Mutating a helical minibinder against a BrnT family toxin

A tryptophan projects from one of the strands of the target, a bacterial BrnT family toxin, with tyrosines and acidic side chains around it. The starting design, a 94-residue minibinder, laid its second and third helices across this patch. All structures and outcomes here were computed rather than measured, each effect coming from a comparison of predicted interfaces.

Target sequence: MDFEWDADKAARNLRKHGVAFEDAARVFLDSGRIESYDGRSDYGEDRWATIGQVYATVLYVVYTVRHEDTTRIISARKALHHEQTQYREANA

Starting binder: MSKLVRRLKKREKEIIKAVREAKSKEEADKIFKEVVSDAVNALNKSRKNIMGNVIILTKLFRKARKAMEKSKEEFIKEIRKIYKYAIKIAKEAE

The predicted pose of the binder on its target:
Amino acid sequence: MDFEWDADKAARNLRKHGVAFEDAARVFLDSGRIESYDGRSDYGEDRWATIGQVYATVLYVVYTVRHEDTTRIISARKALHHEQTQYREANA
Amino acid sequence: MSKLVRRLKKREKEIIKAVREAKSKEEADKIFKEVVSDAVNALNKSRKNIMGNVIILTKLFRKARKAMEKSKEEFIKEIRKIYKYAIKIAKEAE
């Protein structure tokens, strides 16, 4: 699986949320991650989000699928409390 | 696992009825969001071939959204494809 992202967006995301996109990409190695579909695709792009664990941290990662083997990371942040609960319950 | 398949079949019937009775674009959009939720739930319960299923679901959701702008019958046609695929996902978890 190949990953891509906008370098300026990655820098802003790191500054704003403390999460490097290189680390966020590791969320896709978590077989216990939870997918959701972001209905804001009216802007011409279908977005998904995944809640998954990287190291000791549960992340919320927004991405698109550009074509079958390329995943574009849009944003990444630490999961909110209720998102962490969803993750834990799905993996209980 | 047959619980999820039975639920998806029941949901498909309920959804198609709702589409035929819908009187506004707002109602149709709400119905589409329910279809998405049902399919994504099946994905999250299966936990198999996650990215392969995301790719296919993305294409199916896009087609259904376009069909929603054309006619109820086109929308229903694409909804049936989504539930057929969601049932396939559910059976993979068995």
């Amino acid at each position: 699986m190949d990953f891509e992202w906008d370098a300026d967006k990655a820098a802003r995301n790191l500054r704003k949320h403390g999460v490097a996109f290189e680390d966020a990409a590791r969320v896709f190695l978590d077989s216990g991650r939870i997918e959701s579909y972001d209905g804001r695709s009216d802007y011409g792009e279908d977005r998904w989000a995944t809640i998954g664990q990287v190291y000791a941290t549960v992340l919320y990662v927004v991405y698109t699928v550009r074509h079958e083997d390329t995943t574009r990371i849009i944003s990444a942040r630490k999961a909110l409390h209720h998102e962490q609960t969803q993750y834990r319950e799905a993996n209980a | 696992m047959s619980k999820l398949v039975r639920r998806l079949k029941k949901r498909e019937k309920e959804i198609i009825k709702a589409v035929r009775e819908a009187k506004s674009k707002e109602e149709a959009d709400k119905i589409f969001k329910e279809v998405v939720s049902d399919a994504v739930n099946a994905l999250n319960k299966s936990r198999k071939n996650i990215m392969g299923n995301v790719i296919i679901l993305t294409k199916l959701f896009r087609k259904a959204r376009k069909a929603m702008e054309k006619s109820k019958e086109e929308f229903i046609k694409e909804i049936r494809k989504i539930y057929k695929y969601a049932i396939k996902i559910a059976k993979e978890a068995e």

Each trial mutated the incumbent, meaning the best binder up to that point. Residues belong to the binder unless marked as the target's.

The first trial was V40->R + K59->I. V40, on helix 2, rested against that tryptophan, target W48, while K59 on helix 3 had no steady partner. The pair was expected to lower affinity and was dropped. R40 lay against target E35 and S36, and I59 stayed out of contact. Taking a nonpolar neighbour from the indole was the likelier cause, though neither mutation was tested alone.

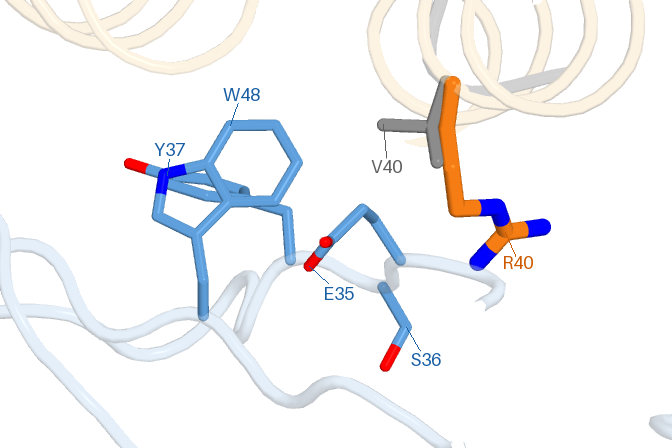
V40->R beside target E35, S36, Y37 and W48, with the old side chain gray, the new one orange and target residues blue. The close-ups each come from a single predicted structure, whose polar contacts are dashed; the text goes by what most predictions agree on, which may be fewer bonds.

I50->D replaced a helix 3 isoleucine that leaned on target R33 and E35. It weakened predicted binding. The binder took a different pose, in which D50 only grazed target R26. A short carboxylate probably could not cover the aliphatic stems of the old partners, and may have been repelled by the glutamate.

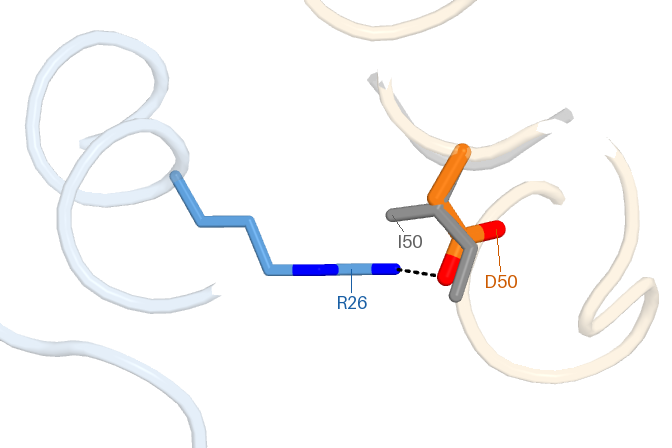
I50->D near target R26, with the old binder laid onto the new pose.

N44->D changed a helix 2 residue that touched target I34 and E35 and hydrogen bonded to the latter's backbone. Introduced into the incumbent, it produced a large loss in modelled binding, and the binder could no longer be placed reliably. Aspartate has nearly the shape of asparagine but lacks its donor group, so it probably gave up the hydrogen bond while bringing a negative charge close to target E35.

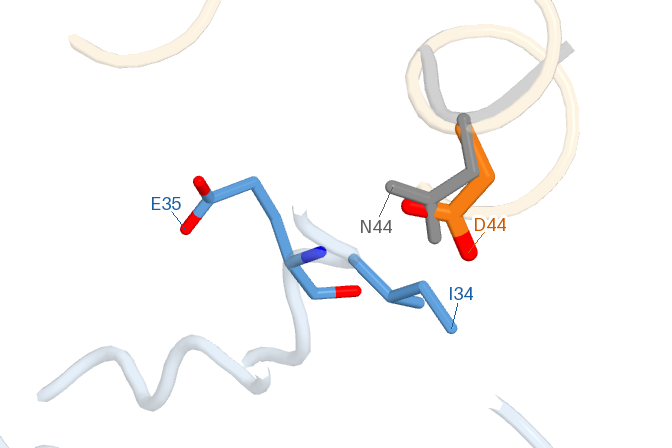
N44->D beside target I34 and E35, with the variant laid onto the earlier pose.

Next came I50->N + F61->T. I50 sat against target R33 and E35, and F61, farther along helix 3, against target Y37 and W48. These mutations were expected to lower affinity sharply. No dependable pose emerged. Making both hydrophobic side chains polar plausibly removed too much packing, but the cost cannot be divided between them.

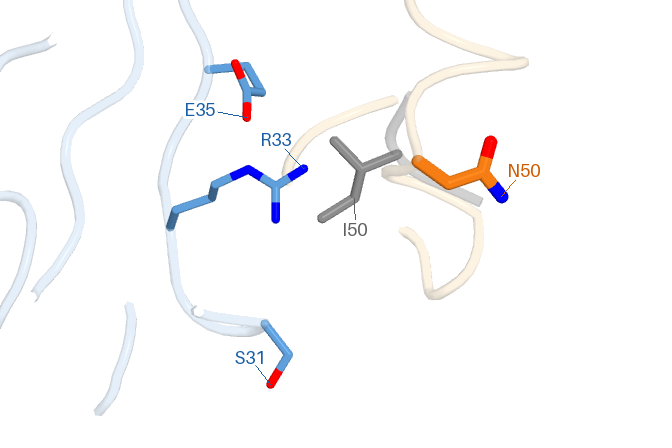
I50->N near target S31, R33 and E35, with the variant laid onto the earlier pose.

R47->E + F61->M altered the same phenylalanine and the loop between the two helices, where R47 hydrogen bonded to target N91 and the backbone of target A90. The pair greatly weakened predicted binding. M61 kept the aromatic partners of F61, whereas E47 lost the hydrogen bonds and merely brushed target S31, and L43 left target W48. This suggested that the arginine's reach and donor groups mattered, though methionine may also have been a poor substitute for a ring.

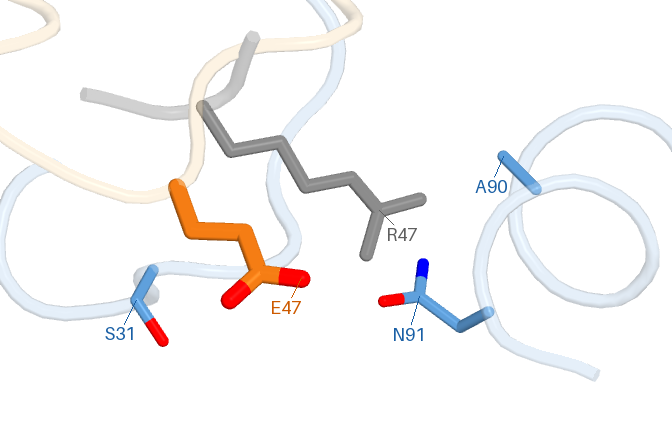
R47->E with target S31, A90 and N91.

I55->A + T58->F concerned helix 3, where I55 touched target V65 and E68, and T58 touched target D46 and hydrogen bonded to target W48. In the incumbent, they produced a loss in computed binding. A55 scarcely reached target V65, and F58 kept the aspartate contact without the hydrogen bond. Either the smaller aliphatic group or the missing hydroxyl could have been responsible.

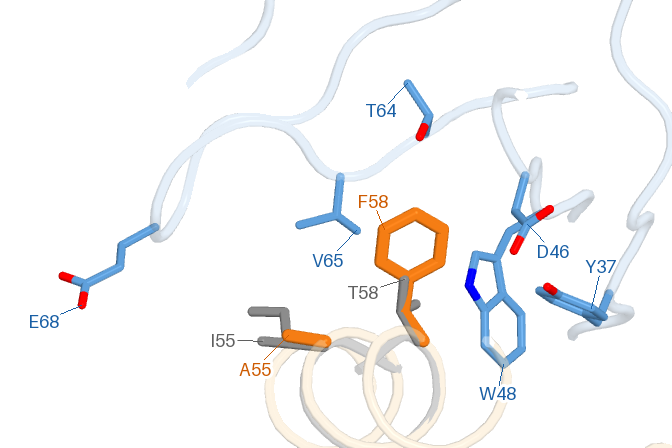
I55->A + T58->F among target D46, W48, V65 and E68.

F61->E + R62->M replaced the ring lying on target Y37 and W48 and the arginine salt bridged to target D46. The combination was expected to lower affinity severely. The resulting pose was too uncertain to read, but a carboxylate presumably suited the aromatic patch badly, and methionine could not form the salt bridge.

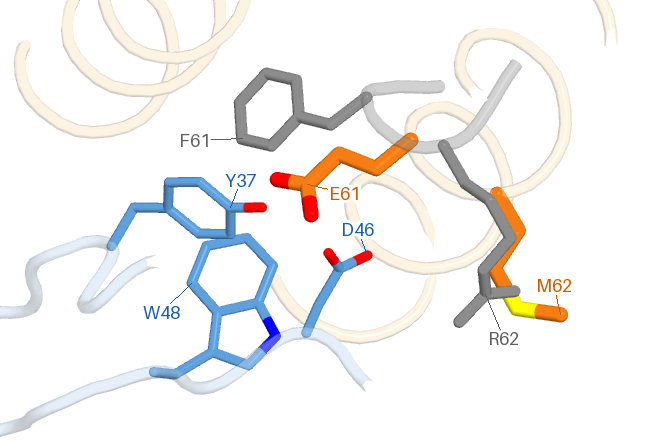
F61->E + R62->M with target Y37, D46 and W48.

F61->E + R65->Q paired the same glutamate with a mutation one turn along, where R65 hydrogen bonded to target Y37 and formed a salt bridge with target D46. Predicted binding became far weaker, again with no trustworthy pose. The shared glutamate was the natural suspect, although both trials also removed an arginine from beside target D46.

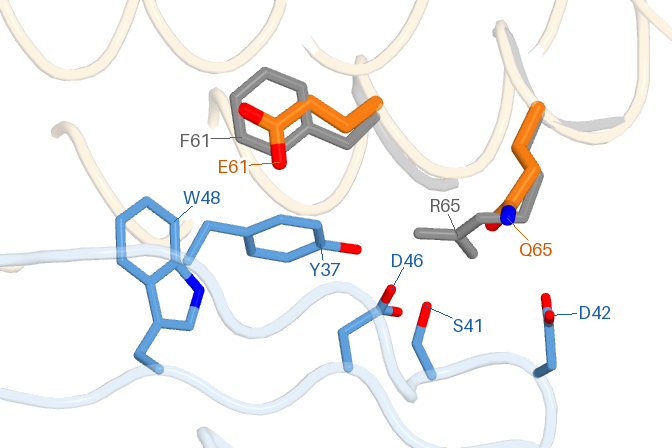
F61->E + R65->Q near target Y37, D46 and W48, with the variant laid onto the earlier pose.

M1->E + N44->H combined the binder's N terminus, which made no steady contact, with the asparagine bonded to the backbone of target E35. The pair produced a gain in modelled binding and became the incumbent. H44 kept the hydrogen bond and the packing against target I34, while E1 remained free. I50 picked up target S31 and V54 picked up target E35, as L43 left target W48. Histidine can donate a hydrogen bond, which may explain why it was tolerated where aspartate was not, but the gain cannot be assigned to either mutation.

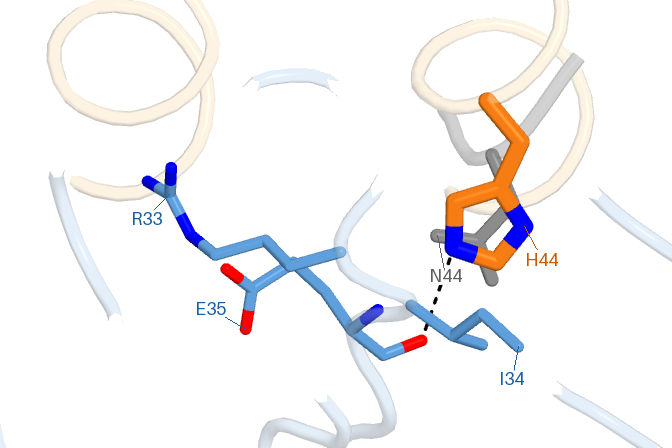
N44->H beside target R33, I34 and E35.

F61->W enlarged the ring facing target Y37 and W48. It was expected to lower affinity. W61 touched the same residues, and contacts even appeared elsewhere, including a salt bridge from K59 to target D69. The contacts did not explain the loss; perhaps the larger indole fitted the space less well.

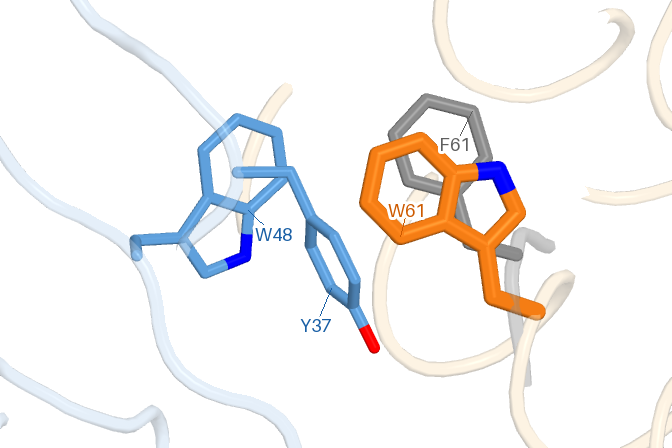
F61->W against target Y37 and W48.

V54->K put a charge on helix 3 where valine nestled against target E35 and W48. It weakened predicted binding drastically. K54 formed a salt bridge with target E35 and a hydrogen bond to target Y63, but also came close to the positive charge of target R33. The pose shifted, and R47 lost its hydrogen bonds to target A90 and N91. The new polar contacts apparently could not pay for that disruption.

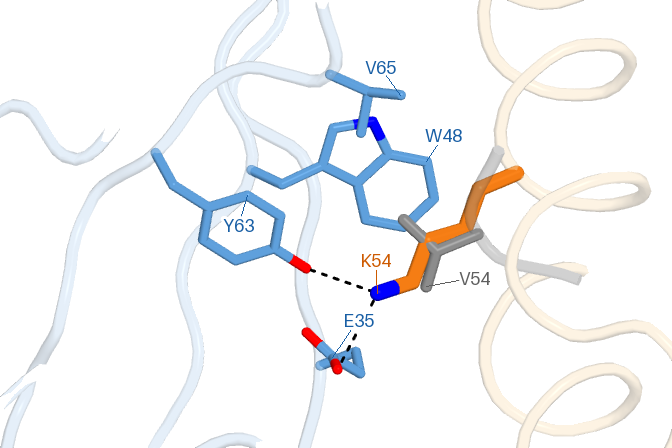
V54->K among target E35, W48, Y63 and V65.

V54->E + I55->L placed the opposite charge at that valine and reshaped I55, then touching target V65 and D69. Introduced into the incumbent, they produced a large loss in computed binding. E54 hydrogen bonded to target Y63 but sat near the like charge of target E35, and L55 made only glancing contacts. The bonds from H44 to target E35 and from R47 to target N91 disappeared. Taken with the lysine result, this suggested that position 54 suited neither charge, though leucine may have contributed.

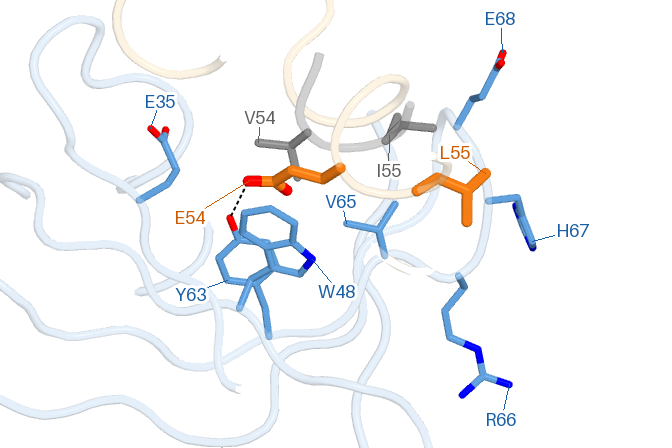
V54->E + I55->L with target E35, W48, Y63, V65, R66 and H67.

I50->V + F61->V shrank the isoleucine on target S31, R33 and E35 and the phenylalanine on target Y37 and W48. The pair was expected to reduce affinity. V50 no longer reached target S31, V61 fell short of target W48, and R65 lost its salt bridge to target D46. Both positions stayed hydrophobic, so size probably mattered at one or both.

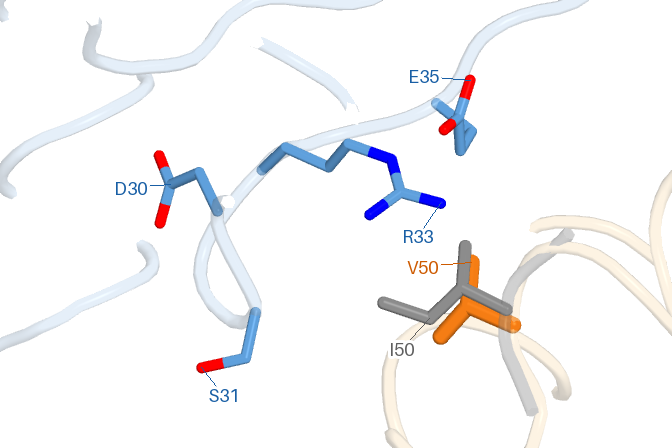
I50->V near target D30, S31, R33 and E35.

I50->L kept the size of the side chain on target S31, R33 and E35 but moved its branch point. It improved predicted binding and was carried forward. L50 lay on target S31 and R33, H44 regained packing on target E35, and T58 moved from target D46 to target V65, while M51 left target Y63 and I55 left target V65. The gain belonged to leucine alone and probably reflected a better fit in shape, since contacts were mostly exchanged.

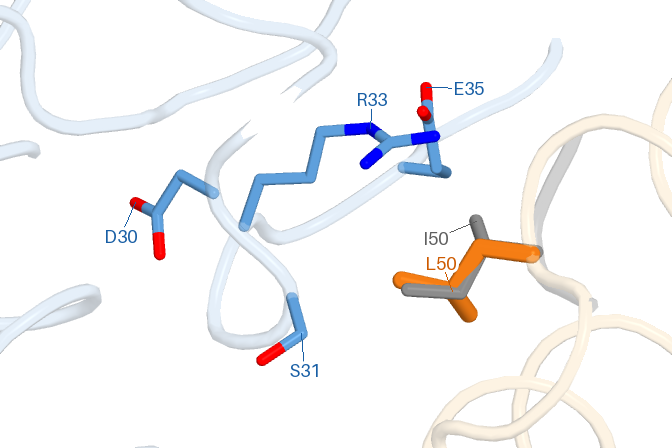
I50->L near target D30, S31, R33 and E35.

E69->D shortened an acidic residue on helix 3 that had no steady contact with the target. It produced essentially no net change in modelled binding, and the incumbent stood. The aspartate likewise found no partner, as seemed reasonable for a conservative mutation outside the interface.

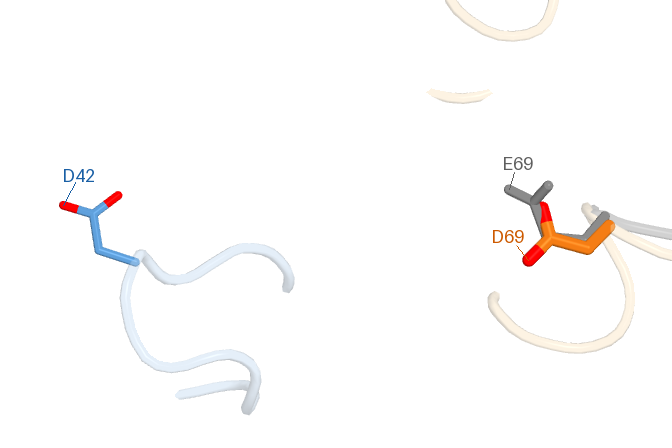
E69->D with target D42.

H44->R + V54->L lengthened the histidine on target I34 and E35 and the valine now touching target E35, W48 and Y63. The mutations were expected to lower affinity. R44 retained the backbone hydrogen bond, but L54 lost target Y63, L50 lost target R33, and M51 lost target F28. Extra bulk at either position may have nudged the helices out of their seating.

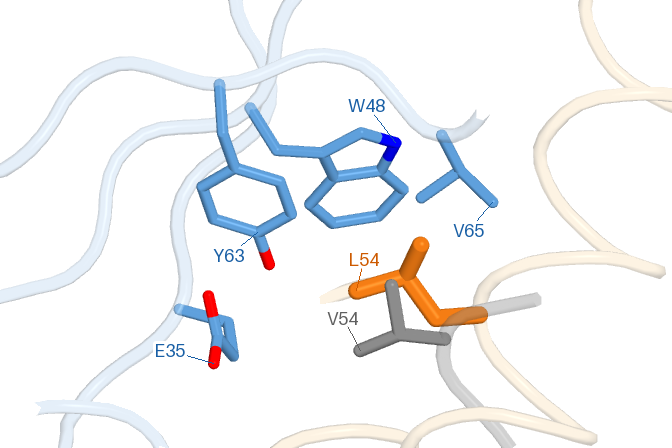
V54->L among target E35, W48, Y63 and V65.

K59->M + K66->P replaced two helix 3 lysines, the first now salt bridged to target D69 and the second without a steady partner. They had no appreciable effect on predicted binding and were not kept. M59 rested on target E68, P66 stayed clear of the target, and R62 gained a hydrogen bond to target T64. The salt bridge seemed replaceable. Proline usually strains a helix, so this result should not be read as assurance about folding.

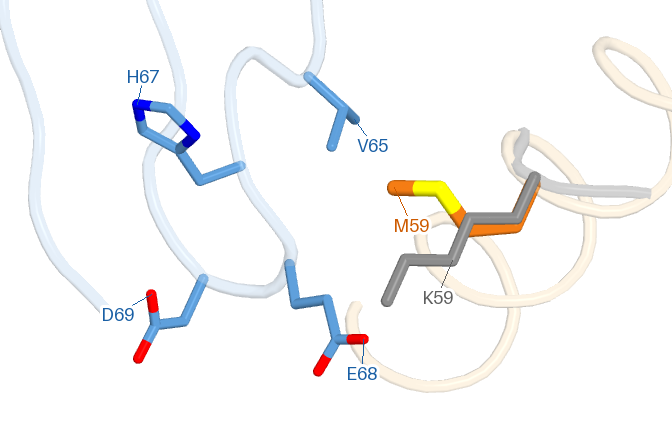
K59->M near target V65, H67, E68 and D69.

F32->Y added a hydroxyl to a helix 2 ring that touched target Y37. In the incumbent, it produced about no net change in computed binding and was set aside. Y32 only skimmed its old partner, H44 and R65 each lost some packing, and R62 gained a hydrogen bond to target T64. These small shifts may have cancelled.

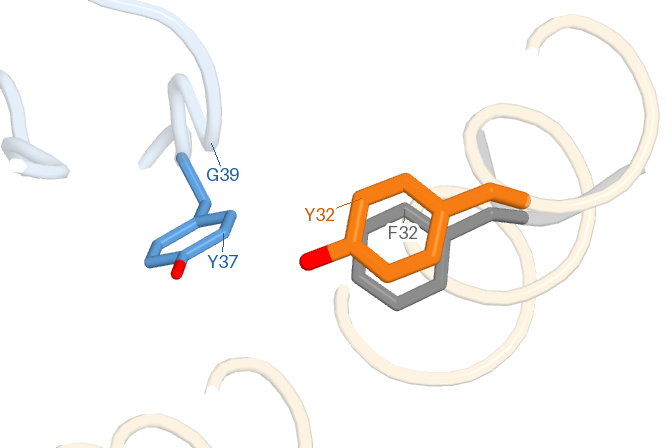
F32->Y beside target Y37 and G39.

H44->N + Y85->E restored asparagine where histidine touched target I34 and bonded to the backbone of target E35, and changed a helix 4 tyrosine with no steady target contact. The pair was expected to raise affinity and became the incumbent. N44 made the same contacts as histidine and E85 made none, while L43 settled onto target W48 and R47 onto target A90. That packing may account for the gain, but neither mutation was isolated. Since both directions of the swap at 44 came with a distant mutation and both were favored, asparagine and histidine could not be ranked.

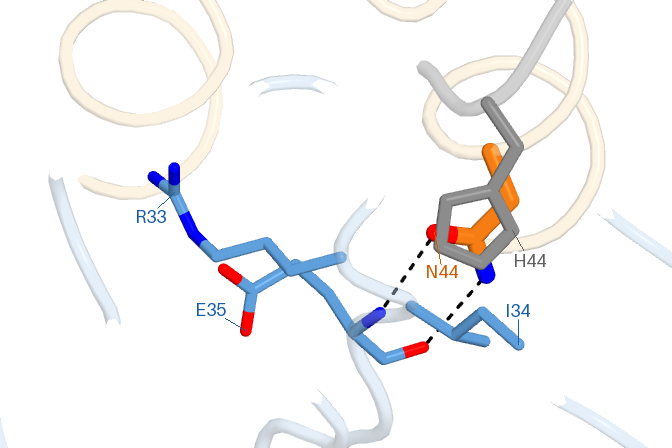
H44->N beside target R33, I34 and E35.

This incumbent was the best design overall. It differed from the start by M1->E + I50->L + Y85->E, had a confidently modelled interface, and was predicted to bind far better.

Final binder: ESKLVRRLKKREKEIIKAVREAKSKEEADKIFKEVVSDAVNALNKSRKNLMGNVIILTKLFRKARKAMEKSKEEFIKEIRKIYKEAIKIAKEAE

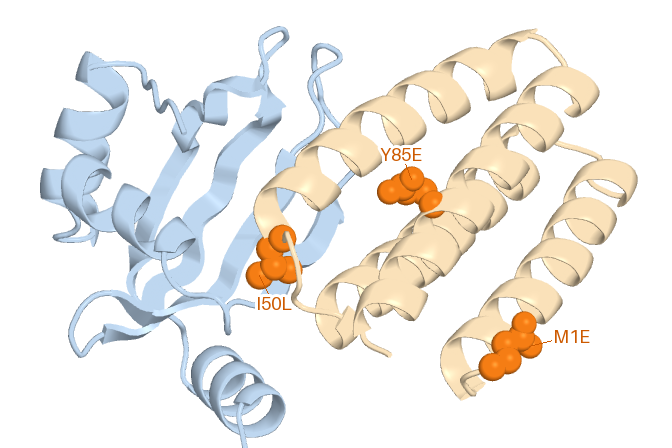
The final complex, with the target pale blue, the binder pale orange and side chains that differ from the start as orange spheres.

The predictions favored a binder that covered target W48 and Y37 with nonpolar side chains of matching size: V36, V40, L43, V54, L57 and F61, with T58 hydrogen bonding to the tryptophan. Phenylalanine at 61 and valine at 54 outdid every variant that replaced them. Beside that patch, the models preferred leucine at 50 against target S31 and R33, with M51 resting on target M1 and F28.

Around this core, they favored a hydrogen bond donor at 44, asparagine or histidine, for the backbone of target E35. Arginine at 47 reached target A90 and N91, and arginines at 62 and 65 engaged target D46 and G39 respectively, although these were only ever mutated alongside other residues. They disfavored aspartate at 44 or 50, charge at 54 and probably at 40 and 61, and enlarging or trimming the central hydrophobic side chains, even when the mutation brought a new salt bridge or hydrogen bond.